Side-chain changes in an antibody Fv against an ArsR-type protein

The target is an HTH arsR-type domain-containing protein from Streptomycetaceae: MIEEQPSEPVCSPDSCRPVMTPEKALDLAGMFKALADPVRLRIASIVACCPAGEICMGDIAAEFNVSGPTVSHHLRKLREAGLLVSERRATEVYYRLTPERLGAAFGELTLLGIAKGDGRS

The starting Fv has heavy (HC) and light (LC) chains, each numbered sequentially: VH: QVQLQQSGPRLVRPSQTLSLTCAISGDSVTSLSANWSWIRQSPSRGLEWLGRTLYVVKWFNDYAVSVKSRITVNPDTSRNQFTLQLNSVTPEDTALYYCARVHVLLSARGSLYFDYWGQGTLVTVSS VL: QSALTQPASVSGSPGQSITISCTGTSSDVRDENSVNWYQQHPDKAPKVLLYEASKRASGVSSRFSGSKSGNTASLTISGLQAEDQADYHCSSLGLYNTLVFGGGTKLTVL

Predicted complex (target, then binder):
């Protein structure tokens, strides 16, 4: 019987970018977990589509026709995941997306061939 | 290699608009792994980040509070460049202006640093 | 005015170690926002030395090291050499998607 050994590894570094590190995977998973909620996805889209690039909590609540505490809970989840930043102005709190985190995440997904890239496929 | 090449006038009169251009080679202004900033440097204030532009699913801009009312940073995808416009300048806007690429890191949530810089443009605001 | 405070100048002799501090308020420098360090020689653009407080950029000598404790980051240069004479800047992510720099430190090699 002829024994045959593999001549090279199953995955070649030349065929794709370096394998995602455990640290990057943990952080990315936390971000996607925060977005894995219908209300939080809709909040993110409202903040992203706002022409001024920011929006206050009251206006977000108005878009959903839900209570302020419910919106505040979801905003906290998104902020803790690093997807939003906030700034208090007088009696209102304003929110903006942290787009570089989404951009880095899409960049990682593009390397896996899952999402549209920046033109470097 | 990524290179950033600046152009624009070196003398601007007070109350006019300062405009600078940063041309990008070796990367794209729409790169998902980078964003594009303007920074200035003066003896009295040191390095001062002014603002940025970046593309994810749409264009986003963020500006320093000190200039937010007067600044615009615009991308130009057809020329692979981005511009700085700073309105209503005064002599206090005299500085060495840089464009820079921000390297975006996902680990530890947003370690952001400037890995490529333009050559710098000394802009003097005087009459 | 800078949200990050650095000493205006530091000096040392060749072969010595020196440390440059970068201190912010808790609201301006968060634990999640890593501090970066840049070296700037006269008439040149800054060049990144360290990111995430202690990681060296490609091509940076192991003589450069960094640490962070609370709201203070430190850059240490060991085995000081004449070419280390430069300005050193720290930076961090600020509030509301802003970026901030320290005031800068002029290092003189005696």
């Amino acid at each position: 019987m002829i024994e045959e050994q593999p001549s090279e590894p199953v995955c070649s570094p030349d065929s794709c970018r370096p394998v995602m590190t455990p640290e990057k995977a943990l952080d990315l998973a936390g971000m996607f977990k925060a977005l894995a909620d219908p209300v939080r996805l809709r909040i993110a889209s409202i903040v992203a589509c706002c022409p001024a690039g920011e929006i206050c909590m009251g206006d977000i609540a108005a878009e959903f026709n839900v209570s302020g505490p419910t919106v505040s809970h979801h905003l906290r989840k998104l902020r803790e995941a690093g997807l939003l930043v906030s700034e208090r102005r007088a009696t209102e709190v304003y929110y903006r997306l942290t787009p570089e985190r989404l951009g880095a995440a899409f960049g990682e997904l593009t390397l896996l061939g899952i999402a549209k890239g920046d033109g470097r496929s | 290699q990524v290179q950033l090449q600046q152009s624009g006038p070196r003398l601007v009169r007070p109350s006019q608009t300062l405009s600078l251009t940063c041309a990008i080679s070796g990367d794209s202004v729409t790169s998902l792994s980078a964003n594009w900033s303007w920074i200035r440097q003066s003896p009295s204030r040191g390095l001062e980040w002014l603002g940025r532009t970046l593309y994810v699913v749409k264009w986003f801009n963020d500006y320093a509070v000190s200039v937010k009312s007067r600044i615009t940073v615009n991308p130009d995808t057809s020329r692979n460049q981005f511009t700085l416009q700073l309105n209503s300048v005064t002599p206090e806007d005299t500085a060495l202006y840089y464009c820079a690429r921000v390297h975006v890191l996902l680990s530890a949530r947003g370690s952001l640093y400037f890995d490529y810089w333009g050559q710098g443009t000394l802009v003097t605001v005087s009459s | 005015q800078s949200a990050l405070t650095q000493p205006a100048s530091v000096s040392g002799s060749p072969g010595q170690s020196i440390t440059i501090s970068c201190t912010g308020t808790s609201s301006d420098v968060r634990d999640e926002n890593s501090v970066n360090w840049y070296q700037q020689h006269p008439d040149k653009a800054p060049k990144v030395l360290l990111y995430e407080a202690s990681k060296r950029a490609s091509g940076v000598s192991s003589r450069f090291s960094g640490s962070k404790s609370g709201n203070t980051a430190s850059l240490t240069i060991s085995g000081l050499q004449a070419e280390d004479q430069a300005d050193y800047h720290c930076s961090s992510l600020g509030l509301y998607n802003t970026l901030v720099f320290g005031g800068g430190t002029k290092l003189t090699v005696l």

All structures and outcomes here are computed predictions, and none has been tested by experiment.

The first mutant, HC Ser107Lys, scores far below the starting design, which remains the current lead. The serine, in CDR-H3, only grazes target Asp27. With lysine the complex cannot be modelled reliably, so although the site may prefer a small residue, there are no new contacts to explain the drop.

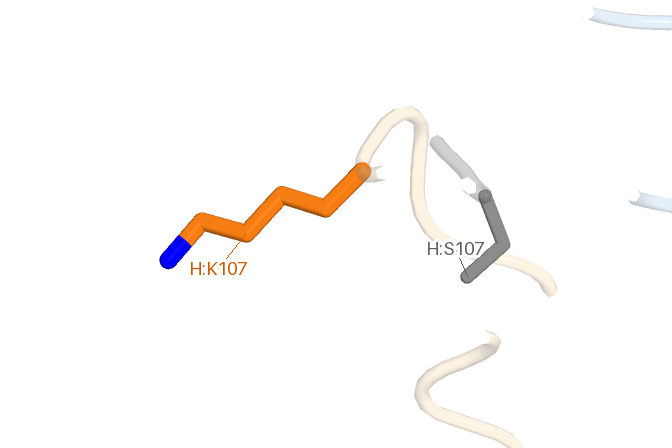
HC Ser107Lys, with the old side chain in gray and the new in orange; target residues, otherwise blue, are too distant to be drawn. Each close-up shows one of several predicted models, with close polar atoms joined by dashes; the text counts only contacts that most of the models share.

HC Leu32Asp/Ser107Gly also scores far below the current lead and yields no reliable pose. In CDR-H1, HC Leu32 rests against target Gly103, Phe106 and Gly107, a nonpolar surface likely to suit a carboxylate poorly. Glycine may also loosen CDR-H3, and the two effects cannot be separated.

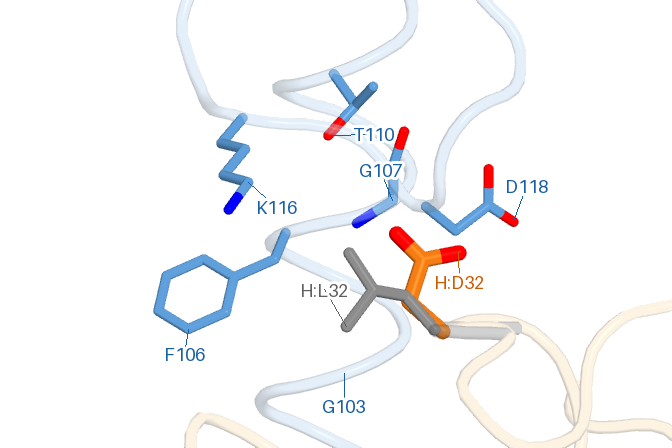
HC Leu32Asp, laid onto the earlier pose, with target Gly103, Phe106, Gly107 and Thr110.

LC Tyr96Met scores above the starting design and becomes the current lead. The CDR-L3 tyrosine hydrogen-bonds to target Glu54 and lies across the target's strand residues Val85, Ser86, Glu87, Tyr94 and Arg96. Methionine gives up the hydrogen bond but keeps the packing and extends it to target Tyr95, while HC Lys68 gains a salt bridge to target Glu54. A flexible side chain may follow these strands better than a rigid ring.

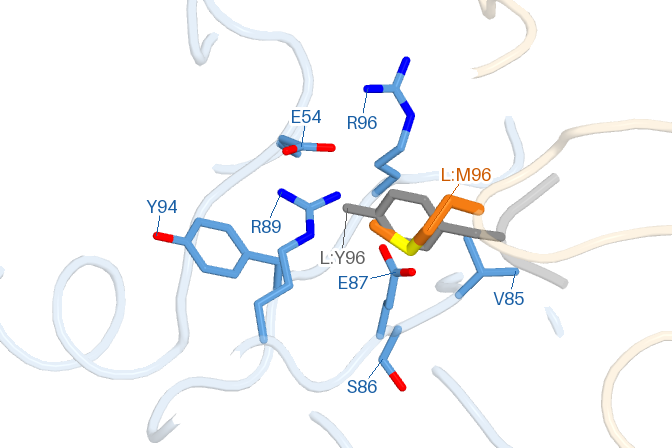
LC Tyr96Met among target Glu54, Val85, Glu87, Tyr94 and Arg96.

Combining HC Leu112Pro with LC Met96Phe gives a mutant that scores below the current lead. Proline removes a marginal contact between CDR-H3 and target Glu100. Phenylalanine reaches target Glu54 but not Tyr95, and the salt bridge from HC Lys68 disappears. CDR-H3 gains contacts with target Ala81 and Arg101, which apparently do not compensate. Either change could be responsible, and neither is kept.

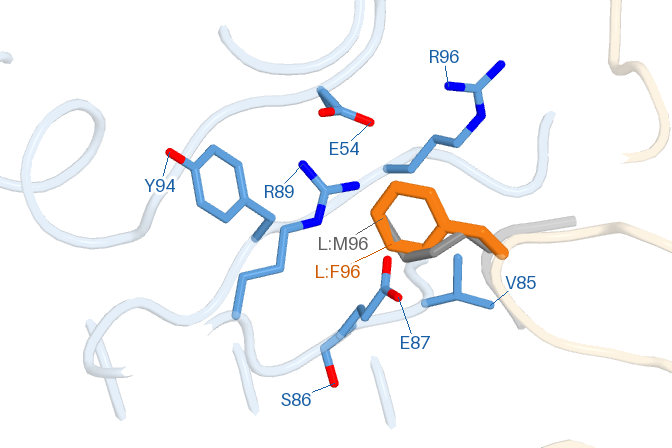
LC Met96Phe with target Glu54, Val85, Glu87, Tyr94 and Arg96.

HC Val57Phe scores above the current lead and is carried forward. Valine at this CDR-H2 position makes no lasting contact with the target, whereas phenylalanine reaches target Phe106 on a helix. The gain probably comes from bringing the two aromatic rings together and burying more nonpolar surface.

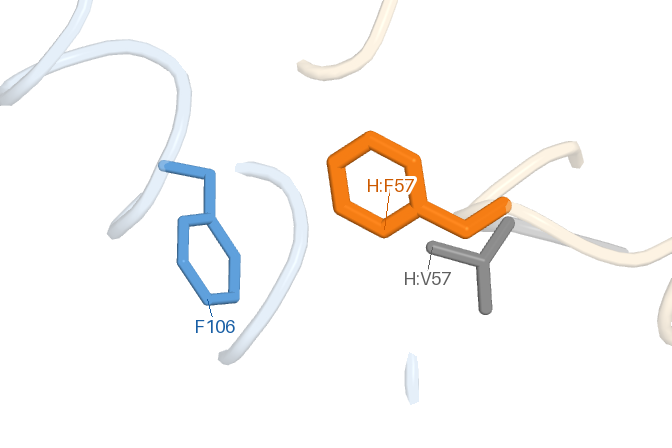
HC Val57Phe beside target Phe106.

With HC Phe60Met/Ser107Asn, the design scores far below the current lead. In CDR-H2, HC Phe60 spans target Ala48, Leu97 and Pro99, of which methionine retains only Pro99. HC Asn107 keeps the serine's backbone hydrogen bond to target Arg101 and adds another to Asp27, but LC Arg30 now approaches the like charge of target Arg79. Lost packing is a plausible cause, though neither change is tested alone.

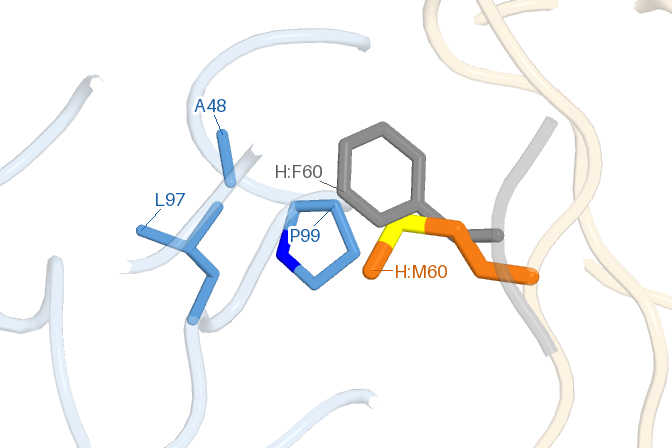
HC Phe60Met with target Ala48, Leu97 and Pro99.

LC Asn97Val scores far below the current lead. The CDR-L3 asparagine hydrogen-bonds to the backbone of target Leu97, which a valine side chain cannot do, and the valine finds no stable contact. The backbone hydrogen bond from HC Asn61 to target Arg96 is among the other losses, suggesting that the asparagine helps position both chains on this strand.

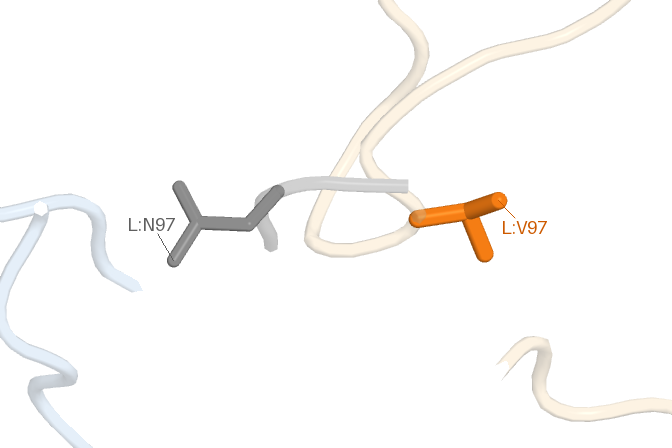
LC Asn97Val, with the earlier binder laid onto the new pose and no target residue near enough to draw.

HC Phe60Trp scores about level with the current lead, so phenylalanine stays. Tryptophan covers the same target residues, Ala48, Leu97 and Pro99, and either ring seems adequate. The salt bridge between HC Lys68 and target Glu54 is lost without evident cost, which suggests that it contributes little.

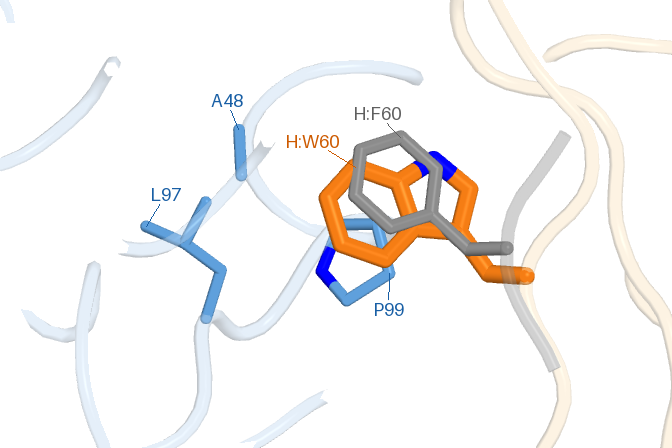
HC Phe60Trp with target Ala48, Leu97 and Pro99.

For LC Leu95Lys the score is essentially unchanged, and the current lead stands. Like leucine, lysine at this CDR-L3 position leans against target Glu87. Although the charges are complementary, no salt bridge forms between them in this model.

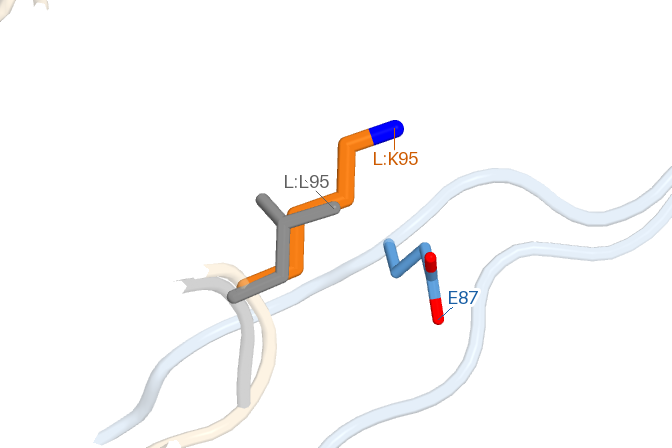
LC Leu95Lys beside target Glu87.

HC Leu112Lys together with LC Leu95Lys scores above the current lead, and both changes are kept. Where HC Leu112 only brushes target Glu100, lysine forms a salt bridge, and LC Lys95 now forms its own with target Glu87. HC Ala108 also meets target Ala81, and LC Asn97 gains a hydrogen bond to target Thr98, although HC Phe60 leaves target Ala48. Since the LC change alone is neutral, the gain appears to require HC Lys112, acting either by itself or with its partner.

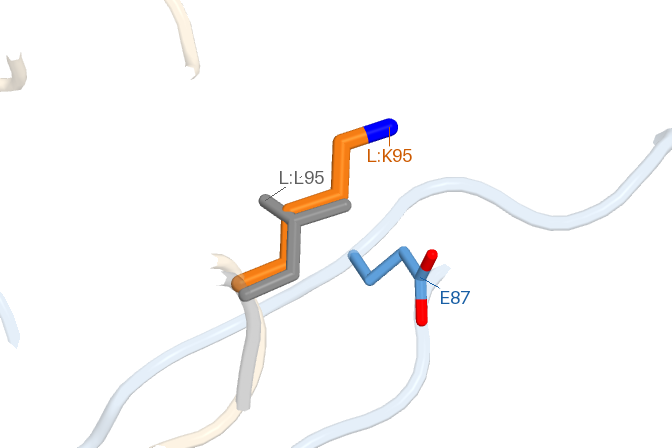
LC Leu95Lys in the double mutant, with target Glu87.

HC Lys58Arg scores on a par with the current lead and is not adopted. Both side chains hydrogen-bond from CDR-H2 to the backbone of target Ala48, so the larger guanidinium group seems to offer nothing extra.

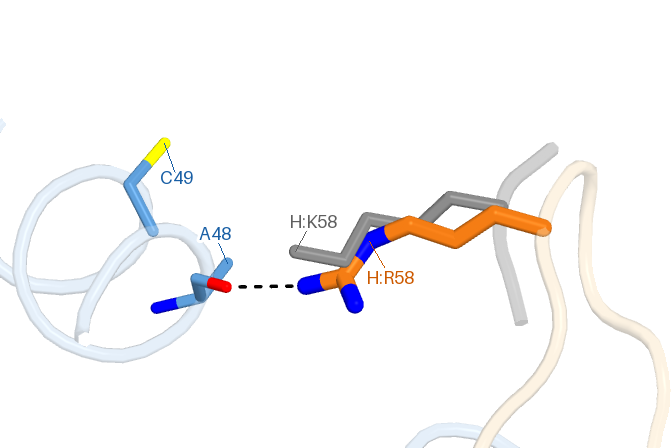
HC Lys58Arg near target Ala48 and Cys49.

On its own, LC Met96Phe scores below the current lead. The ring keeps most of the strand packing but again misses target Tyr95. Hydrogen bonds from HC Asn61 to target Arg96 and from LC Asn97 to target Thr98 are also lost. This supports the inference that methionine's flexibility matters, and that being nonpolar is not enough.

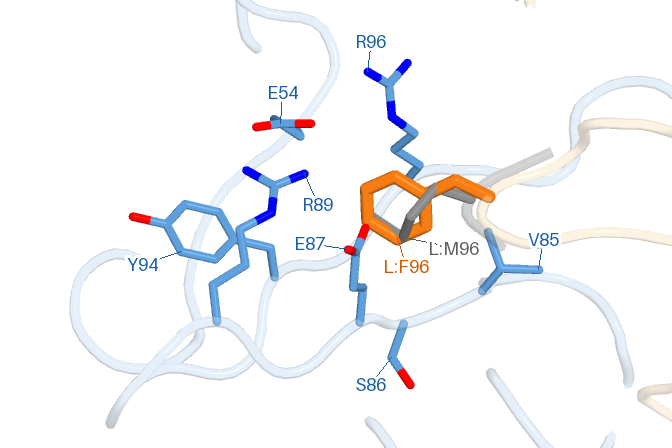
LC Met96Phe as a single change, with target Val85, Ser86, Glu87, Tyr94 and Arg96.

HC Asn35Asp scores much the same as the current lead and is set aside. The CDR-H1 asparagine scarcely reaches target Glu100, and aspartate makes no persistent contact. The position may be too peripheral for the added negative charge to matter.

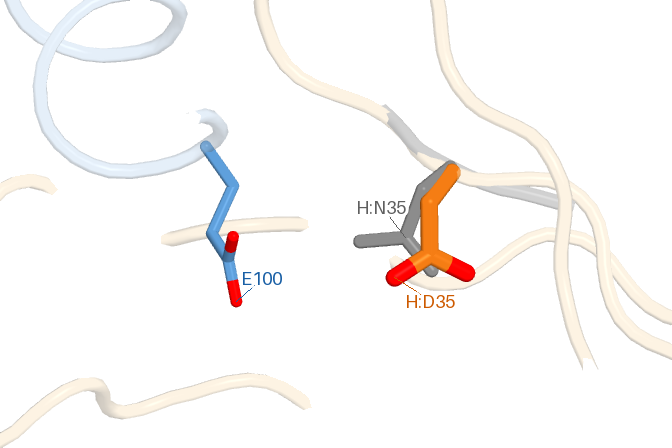
HC Asn35Asp with target Glu100.

The LC Met96Val mutant scores far below the current lead. Of the strand surface covered by methionine, valine touches only target Val85 and Arg96. HC Phe60 also loses target Leu97, HC Asn61 its hydrogen bond to target Arg96, and LC Lys95 its packing against target Glu87. A short, branched side chain probably cannot span the site, unsettling its neighbours as well.

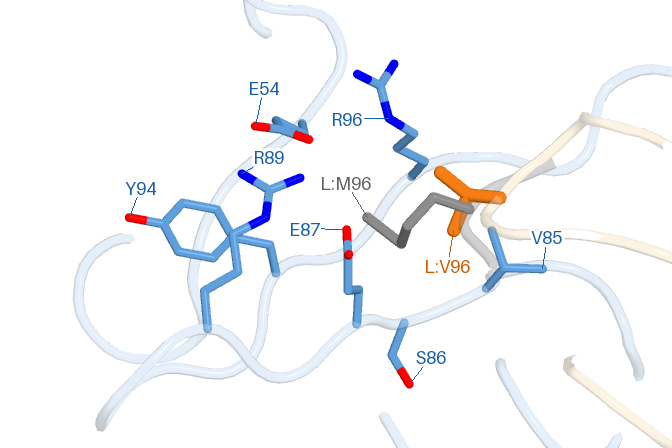
LC Met96Val among target Val85, Ser86, Glu87, Tyr94 and Arg96.

HC Arg52Lys leaves the score about where it is, and arginine is retained. Either residue forms a salt bridge from CDR-H2 to target Glu100, so the charge seems to count more than its shape. A new hydrogen bond from HC Asn35 to the same glutamate brings no clear benefit.

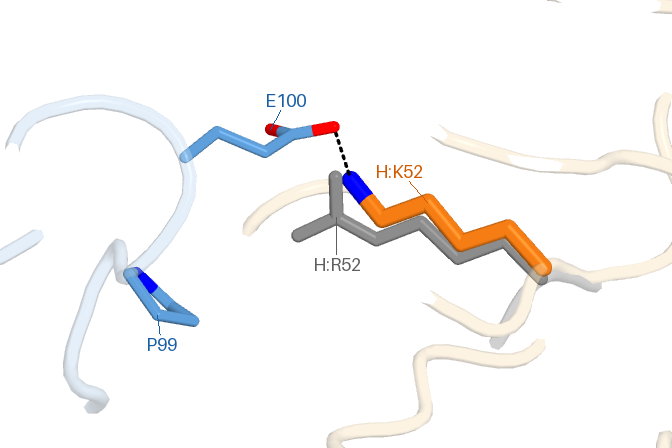
HC Arg52Lys beside target Pro99 and Glu100.

HC Leu54Arg/Ser107Trp scores far below the current lead. In CDR-H2, HC Arg54 keeps the leucine's packing against target Pro99 and Glu100 and adds a salt bridge to Glu100, but HC Arg52 loses its own. HC Trp107 only skims target Asp27, and neighbouring HC Ala108 loses its hold on target Asp27 and Ala81. The arginines may compete, or tryptophan may displace CDR-H3; this mutant cannot distinguish the two.

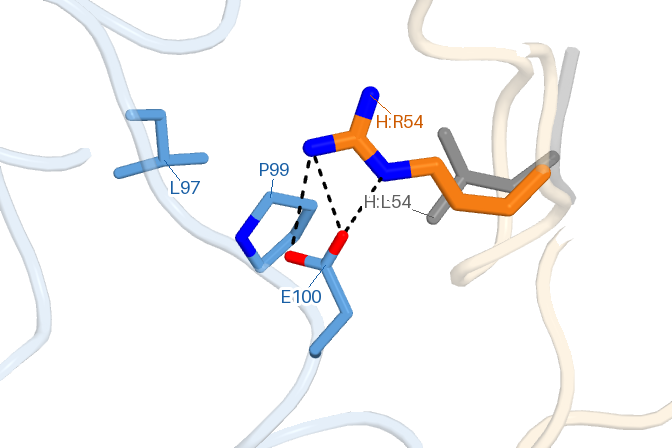
HC Leu54Arg with target Leu97, Pro99 and Glu100.

The best design of the series carries HC Val57Phe/Leu112Lys and LC Leu95Lys/Tyr96Met. It scores far above the start and has a confidently predicted interface. Its sequence is: VH: QVQLQQSGPRLVRPSQTLSLTCAISGDSVTSLSANWSWIRQSPSRGLEWLGRTLYVFKWFNDYAVSVKSRITVNPDTSRNQFTLQLNSVTPEDTALYYCARVHVLLSARGSKYFDYWGQGTLVTVSS VL: QSALTQPASVSGSPGQSITISCTGTSSDVRDENSVNWYQQHPDKAPKVLLYEASKRASGVSSRFSGSKSGNTASLTISGLQAEDQADYHCSSLGKMNTLVFGGGTKLTVL

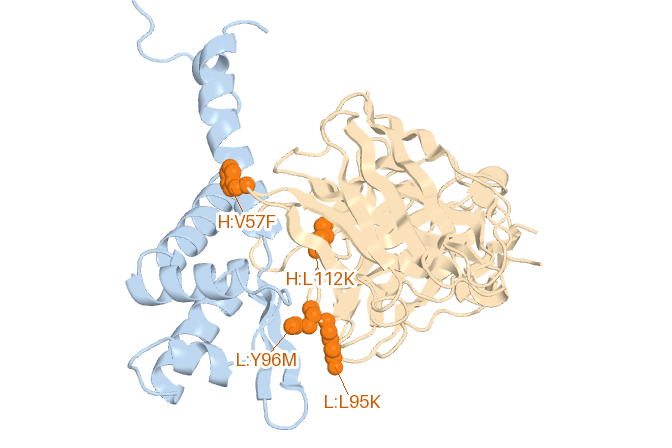
The final complex, with the target in pale blue, the binder in pale orange and side chains that differ from the start as orange spheres.

Taken together, the predictions favor a binder that covers both the target's strands and the helix that follows them. On the strands they favor a long, flexible, nonpolar side chain at LC 96, where methionine scores above both aromatic residues tried and far above valine, and a hydrogen-bonding asparagine at LC 97. Against target Phe106 they favor phenylalanine at HC 57, while either phenylalanine or tryptophan at HC 60 covers target Leu97 and Pro99. Positive side chains at HC 52 and HC 112 suit target Glu100. Lysine at LC 95 can pair with target Glu87, though it brings no gain alone.

The clearest changes to avoid are valine at LC 96 or LC 97 and a ring at LC 96. Serine is also the safer choice at HC 107, since every mutant replacing it scores far lower, although only lysine is tested alone and the serine's sparse contacts do not explain the pattern. Charge at HC 32 or HC 54 and loss of the ring at HC 60 remain suspect but unresolved, because each appears only alongside a change to that serine.